# A nanobody against a Streptomonospora DUF4873 protein

The target, a DUF4873 domain-containing protein from Streptomonospora, possibly one domain of it: MSGMGDDEEEYHGPADLDFGESTAAVEAHVAGHFDPLMGAYRWVGRVAASPRVAEAVAAGRTSVLLRTPGGHEGRGTLSGPDVWGGYRVEGTGAPPFAVPEVDPARD

The starting nanobody: EVQLVESGGGVVQPGGSLRLSCVASRITISSSSMAWYRQTPGNQRDWLATIFSSGSTYYADSVKGRFTVSRDNAKNTVYLQMNSLRPEDTALYYCRDLTRKYWGQGTLVTVSS

In silico complex, binder last:
Amino acid sequence: MSGMGDDEEEYHGPADLDFGESTAAVEAHVAGHFDPLMGAYRWVGRVAASPRVAEAVAAGRTSVLLRTPGGHEGRGTLSGPDVWGGYRVEGTGAPPFAVPEVDPARD
Amino acid sequence: EVQLVESGGGVVQPGGSLRLSCVASRITISSSSMAWYRQTPGNQRDWLATIFSSGSTYYADSVKGRFTVSRDNAKNTVYLQMNSLRPEDTALYYCRDLTRKYWGQGTLVTVSS
């Protein structure tokens, strides 16, 4: 087996944040794991500073769909900003990246 | 009824070029992220390229430098320019509206001498 717990449980790279009526291109770093106490997959990460994201959050839009180039998507909530102008994003259920054949959401 | 209709597939020799089109009807795709995939028999659909609603483009390593995705919002159309085609590029090619989750019906590309 090459690689451990690796590329299937996280994503680094470009993504779309979809606020419903608008979208913003962002750089995202997200990772996840199955939470056996909640019985659900959880994912969390950050999106880099973006004027469009800051404007949307300032307008109260924090519920988003994070979409990656391969077509995976996850519903999440933004919080922040941090001191660098970036935002935390987190969600439960389907993550915005491919998950290994061992399905963490099934357990 | 919403449709995505791919066209431009055909038979070409290795090293050749083709331009695929994906025309949408009954929806406006200018606010959508759009992608191209391909599928060979017995395999899952492979992602090739994405053009986000912002205009940013991203490519799978297998096609980077040879394929270019673009859009013409006035014509409600997404394109895939395929250059330096190889026999392993032979497949059914699909477009997808990632935002609205629609698939096209596919266009066949055959690369053979």

The target site combines strand residues (Pro14 to Asp16, Asp18, Thr23, Ala25, Arg67, Thr68, Gly71, Glu73) with two loops, Gly20 to Ser22 and Pro69 to Gly70. Numbering is sequential along each chain, not by an antibody scheme. All structures and binding outcomes here are computed, not measured. Each mutant edits the working design, the best nanobody so far.

## The binding loops CDR2 and CDR3

Problem: What do Ser54Thr in CDR2 and Thr99Asn in CDR3 do to the starting nanobody?

Solution: The pair is predicted to be advantageous and becomes the working design. The start has no reliable placement on the target. Now Thr54, with its added methyl, rests against target Ala25, while Asn99 grazes target Asp18, Thr23 and Arg67. Either edit could be responsible.

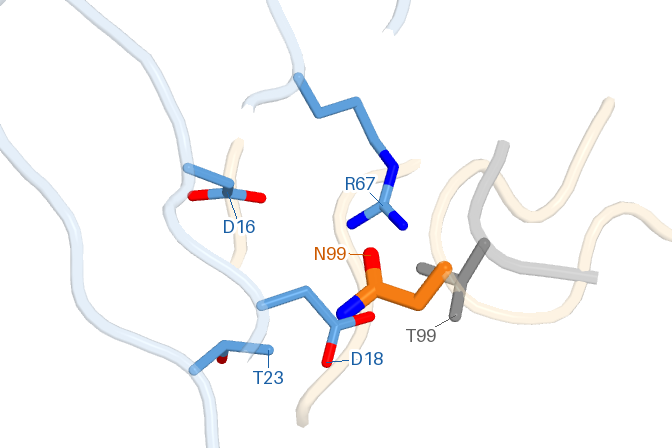
Thr99Asn near target Asp16, Asp18, Thr23 and Arg67, with the old side chain gray, the new one orange and target residues blue. The close-ups each come from a single predicted structure, whose polar contacts are dashed; only those that persist from model to model count as bonds in the text.

Problem: How does Ser56Leu in CDR2 fare with Leu98His in CDR3?

Solution: The mutant underperforms badly in silico, with no dependable pose. Ser56 has no steady contact to lose, but Leu98 lies against target Arg67 and Gly71, where a polar ring may fit less well.

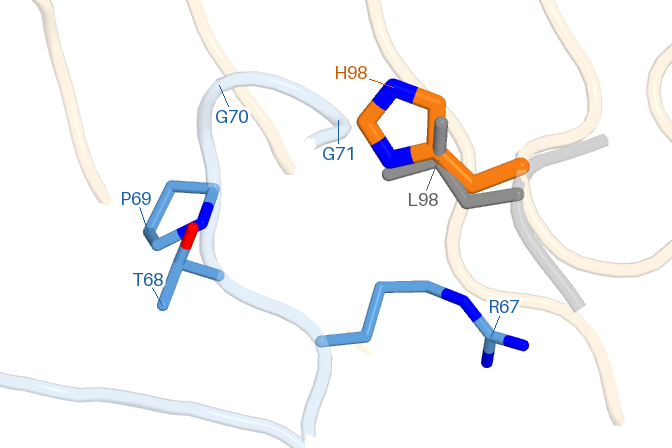
Leu98His beside target Arg67 to Gly71.

Problem: What about Ser31Ala in CDR1 with Leu98Tyr?

Solution: This is computed to be highly unfavorable, and the placement becomes uncertain. Ser31 makes no lasting contact, so suspicion falls on the bulky tyrosine replacing leucine against target Arg67 and Gly71.

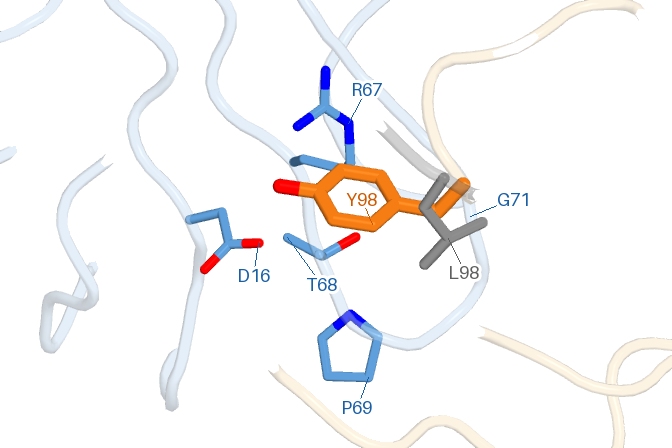
Leu98Tyr, overlaid on the earlier pose, near target Asp16, Arg67 and Pro69.

## The CDR2 face and its neighbors

Problem: What follows from Phe52Tyr and Tyr58Ile, both in CDR2?

Solution: They are predicted to be severely damaging. In the working design both rings press on target Pro14 and Pro69, and Phe52 also covers Ala15. Aromatic faces suit proline rings, and with both altered no convincing pose remains.

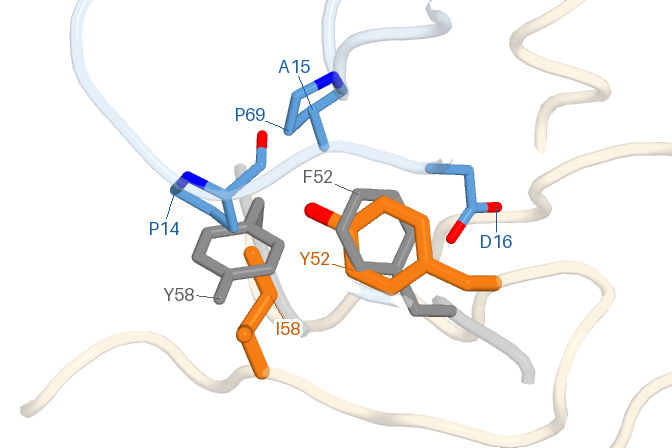
Phe52Tyr and Tyr58Ile with target Pro14, Ala15, Asp16 and Pro69.

Problem: How do Thr50Arg and Thr54Ile, also in CDR2, compare?

Solution: They fall far behind in silico and yield no trustworthy pose. Thr50 nestles against target Pro69 and hydrogen-bonds to its backbone, a close fit that long, charged arginine probably cannot reproduce. Isoleucine also adds bulk where Thr54 meets target Ala25.

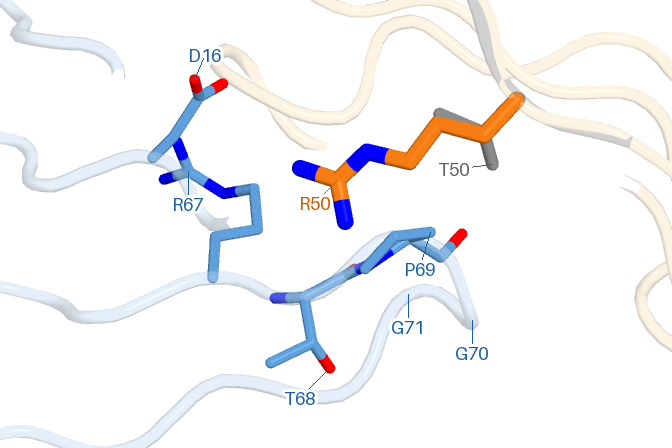
Thr50Arg, overlaid on the earlier pose, near target Asp16 and Arg67 to Gly71.

Problem: And Thr50Leu with Phe52Tyr?

Solution: The computed result is strongly unfavorable, with docking unresolved. Leucine lacks a hydroxyl to bond with the backbone of target Pro69, while tyrosine adds one to the ring covering Pro14, Ala15 and Pro69. Either could upset the fit.

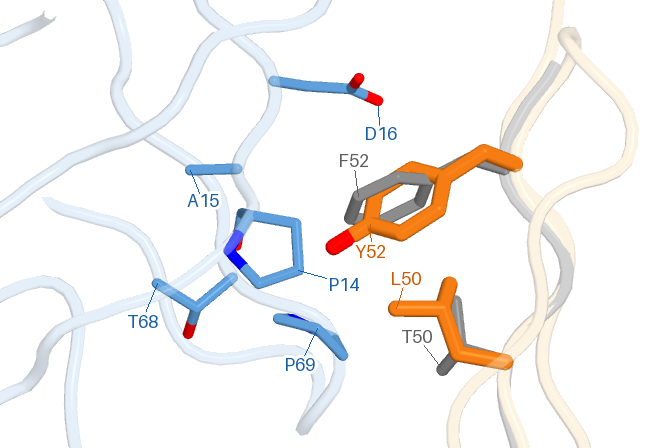
Thr50Leu and Phe52Tyr, overlaid on the earlier pose, with target Pro14 to Asp16 and Pro69.

Problem: What if Phe52Tyr accompanies Ser31His instead?

Solution: The mutant underperforms by a wide margin in silico and has no settled pose. Since Ser31 holds no steady contact, the likelier cause is a hydroxyl poorly accommodated near the target's prolines, though histidine's bulk could contribute.

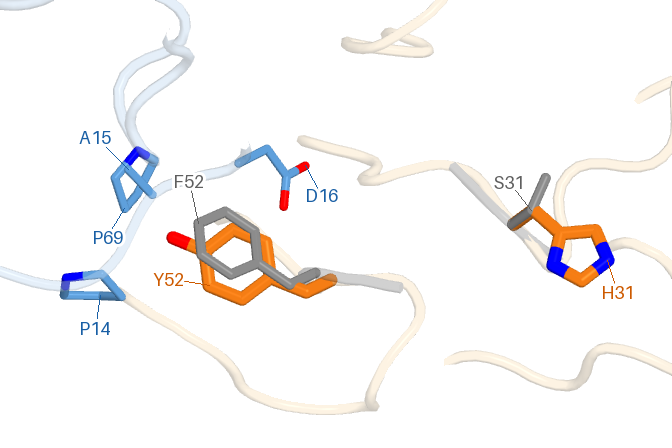
Phe52Tyr and Ser31His, overlaid on the earlier pose, with target Pro14 to Asp16 and Pro69.

Problem: In CDR3, what comes of Leu98Tyr with Asn99Thr?

Solution: The prediction is heavily damaging, with no clear pose. Leucine's packing on target Arg67 and Gly71 is disturbed, and position 99 reverts to its starting residue. Asn99 only brushes target Asp18, Thr23 and Arg67, but its importance cannot be separated out.

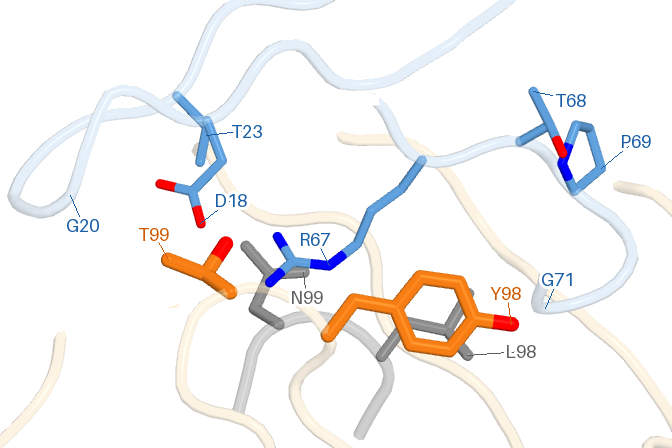
Leu98Tyr and Asn99Thr near target Asp18, Thr23, Arg67 and Gly71.

Problem: How does Ser56Leu do alongside Tyr58Val?

Solution: This mutant outperforms the working design in silico and replaces it. Leu56 reaches target Pro14, where serine made no steady contact, and Val58 keeps Pro69. Two aliphatic side chains apparently share the job of one tyrosine. So Leu56 is acceptable in this setting, and position 58 needs no ring.

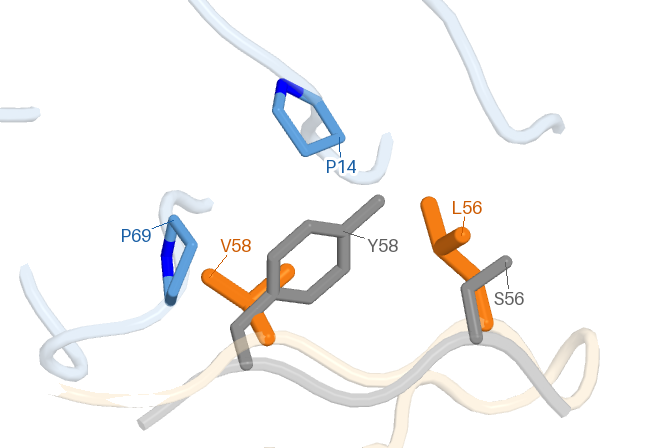
Tyr58Val and Ser56Leu against target Pro14 and Pro69.

Problem: What happens with Phe52Ile and Ser53Trp?

Solution: They are computed to be very unfavorable, leaving the placement in doubt. Phe52 now spans target Pro14, Ala15, Asp16 and Pro69, a stretch that branched isoleucine may cover poorly. Tryptophan could also crowd a position where serine has no regular partner.

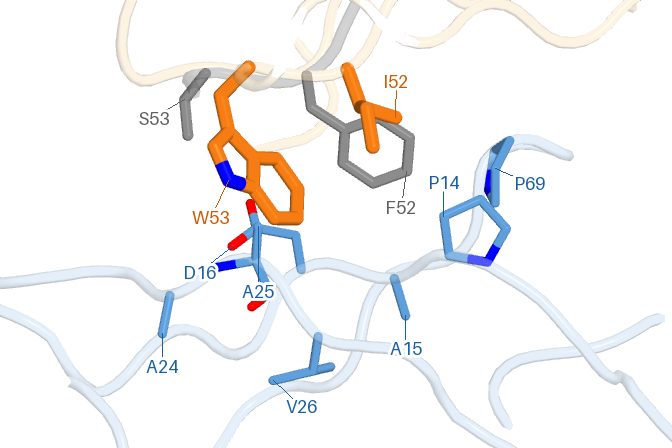
Phe52Ile and Ser53Trp near target Pro14 to Asp16, Ala25 and Pro69.

## The surfaces around target Pro69 and Arg67

Problem: What is the effect of Phe52His with Leu98Tyr?

Solution: It is predicted to be deeply damaging, and no reliable pose emerges. Histidine offers the target's prolines a smaller, more polar ring, while tyrosine enlarges the contact at Arg67 and Gly71. Two nonpolar contacts change at once.

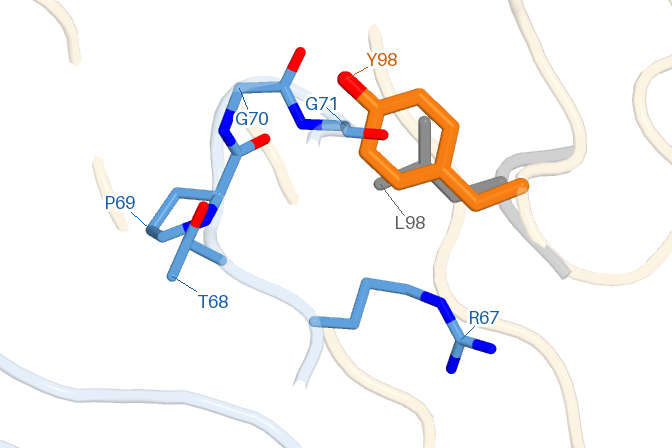
Leu98Tyr, overlaid on the earlier pose, beside target Arg67 to Gly71.

Problem: And of Phe52Ser with Leu98His?

Solution: The mutant underperforms sharply in silico, without a credible pose. Serine is probably too small to span target Pro14 to Pro69, and histidine again displaces the leucine at Arg67 and Gly71.

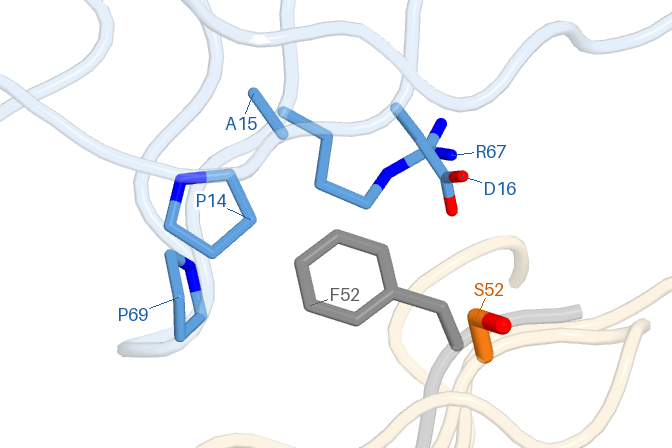
Phe52Ser, overlaid on the earlier pose, with target Pro14 to Asp16, Arg67 and Pro69.

Problem: What do Ser53Gln and Asn99Arg bring?

Solution: They are computed to be favorable, and both enter the working design. Gln53 hydrogen-bonds to target Thr23, where serine had no steady contact, and Arg99 lies against that same threonine. Asn99's hydrogen bond to target Arg67 goes, as does Leu98's packing there. Longer side chains reaching Thr23 seem to outweigh those losses.

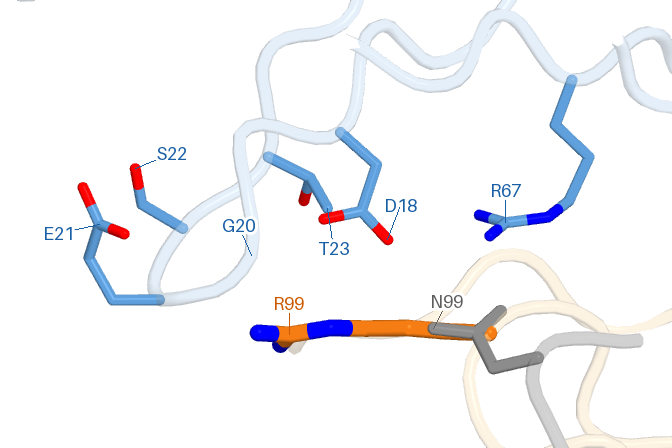
Asn99Arg near target Asp18, Thr23 and Arg67.

Problem: How does Thr54Ser combine with Leu98His?

Solution: The pair underperforms in silico, and the nanobody shifts. Thr54 only skims target Ala25, whereas Ser54 hydrogen-bonds to Asp16 through side chain and backbone. His98 sits on target Gly70 and Gly71, replacing Leu98's backbone hydrogen bond to Arg67.

Binder Phe52 gains target Arg67 and Thr68 but leaves Pro14, and Leu56 gains Ala25. Binder Ser33 loses its bond to target Asp16, and Trp47 its packing on Gly70. The new contacts apparently do not repay the old.

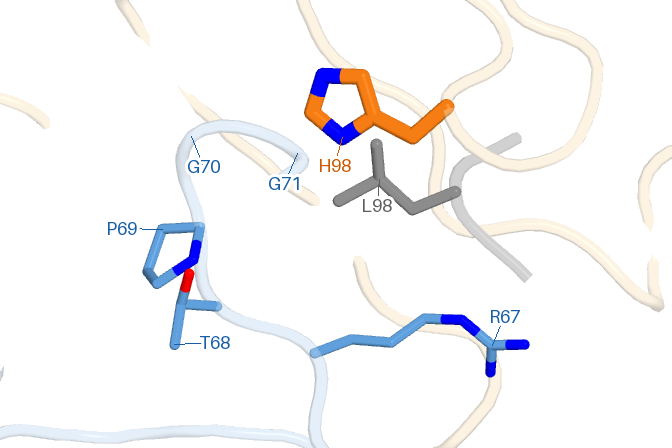
Leu98His with target Arg67 to Gly71.

Problem: What if Thr54Ser comes with Gln53Gly?

Solution: This is predicted to be damaging. The bond from Gln53 to target Thr23 and the light touch of Thr54 on Ala25 both vanish, and neither replacement finds a steady partner. Binder Arg99 gains a salt bridge to target Asp18, which seems insufficient compensation.

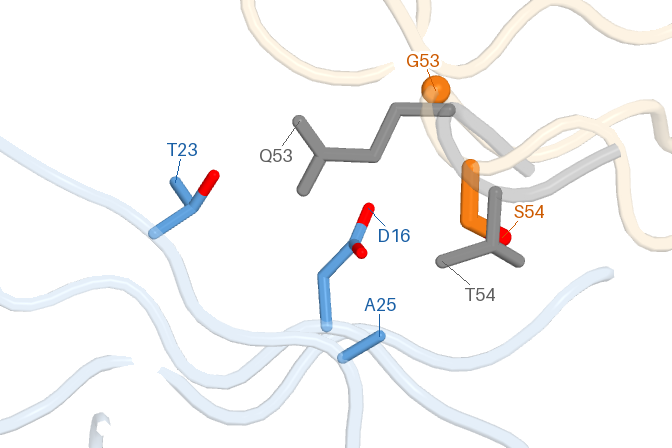
Gln53Gly and Thr54Ser near target Asp16, Thr23 and Ala25.

Problem: Where do Phe52Leu and Leu98Tyr lead?

Solution: The computed outcome is markedly unfavorable, with no firm placement. Leucine stays nonpolar but lacks a flat face for the target's prolines. Tyrosine could keep position 98's backbone bond to target Arg67 in principle, but its bulk may displace the loop.

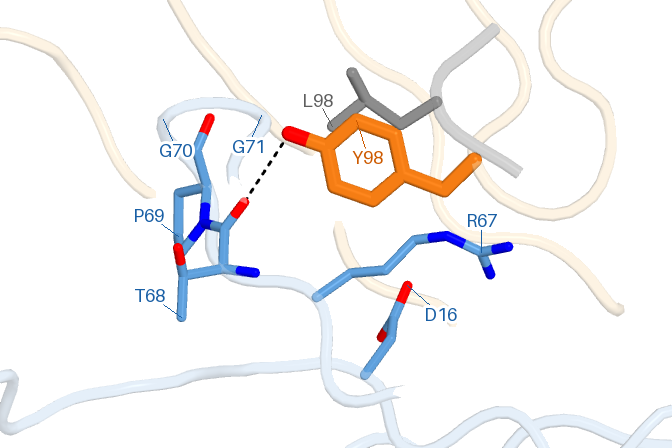
Leu98Tyr near target Asp16 and Arg67 to Gly71.

Problem: What about Ser33Asn in CDR1 with Leu98Met?

Solution: They underperform greatly in silico, and the pose is undetermined. Ser33 hydrogen-bonds to target Asp16, and the larger asparagine may miss that geometry. Methionine is a mild substitute for the leucine bonded to target Arg67, yet neither edit can be cleared.

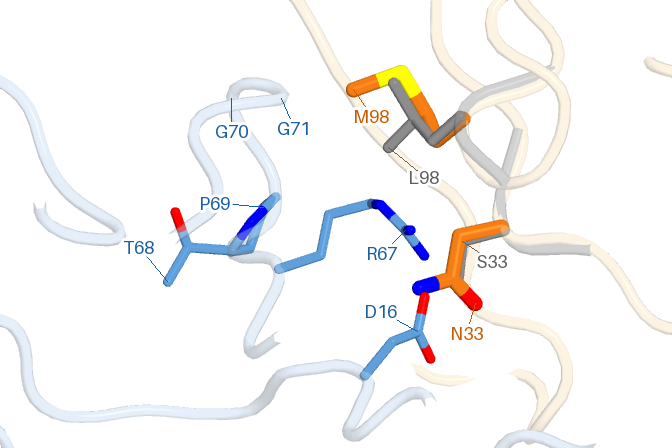
Leu98Met and Ser33Asn, overlaid on the earlier pose, with target Asp16 and Arg67 to Gly71.

## The whole interface

The best design carries Ser53Gln, Ser54Thr, Ser56Leu, Tyr58Val and Thr99Arg. It far outperforms the start in silico, though its predicted interface is only moderately confident.

Its sequence: EVQLVESGGGVVQPGGSLRLSCVASRITISSSSMAWYRQTPGNQRDWLATIFQTGLTVYADSVKGRFTVSRDNAKNTVYLQMNSLRPEDTALYYCRDLRRKYWGQGTLVTVSS

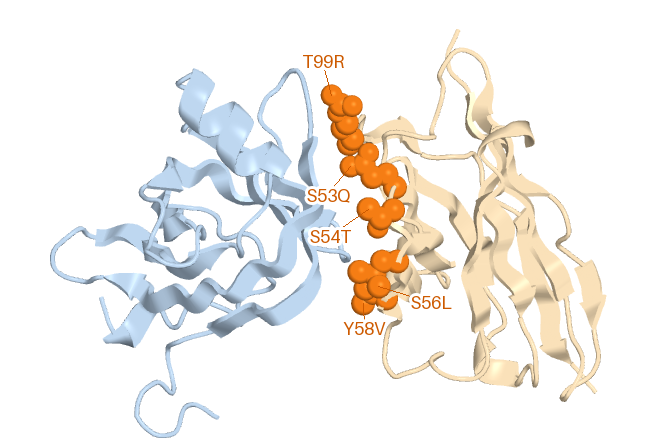
The final complex, target pale blue and binder pale orange, with side chains that differ from the start as orange spheres.

The predictions favor nonpolar cover for the target's two prolines: binder Phe52 across both, Leu56 on Pro14, and Val58 on Pro69. Binder Trp47 and Thr50 also pack on Pro69 and hydrogen-bond to its backbone, while framework Tyr37 bonds to the backbone of target Gly70.

Around that core, they favor polar side chains of suitable reach: small Ser33 for target Asp16, longer Gln53 and Arg99 for Thr23, and positive Lys101 for a salt bridge with Glu73. Binder Leu98 bonds through its backbone to target Arg67.

They argue against replacing binder Phe52, Leu98 or Thr50 and, more tentatively, against changing Ser33 or shortening Gln53 and Thr54. Every such mutant underperforms in silico, but each carries two edits, so no position's role is established alone.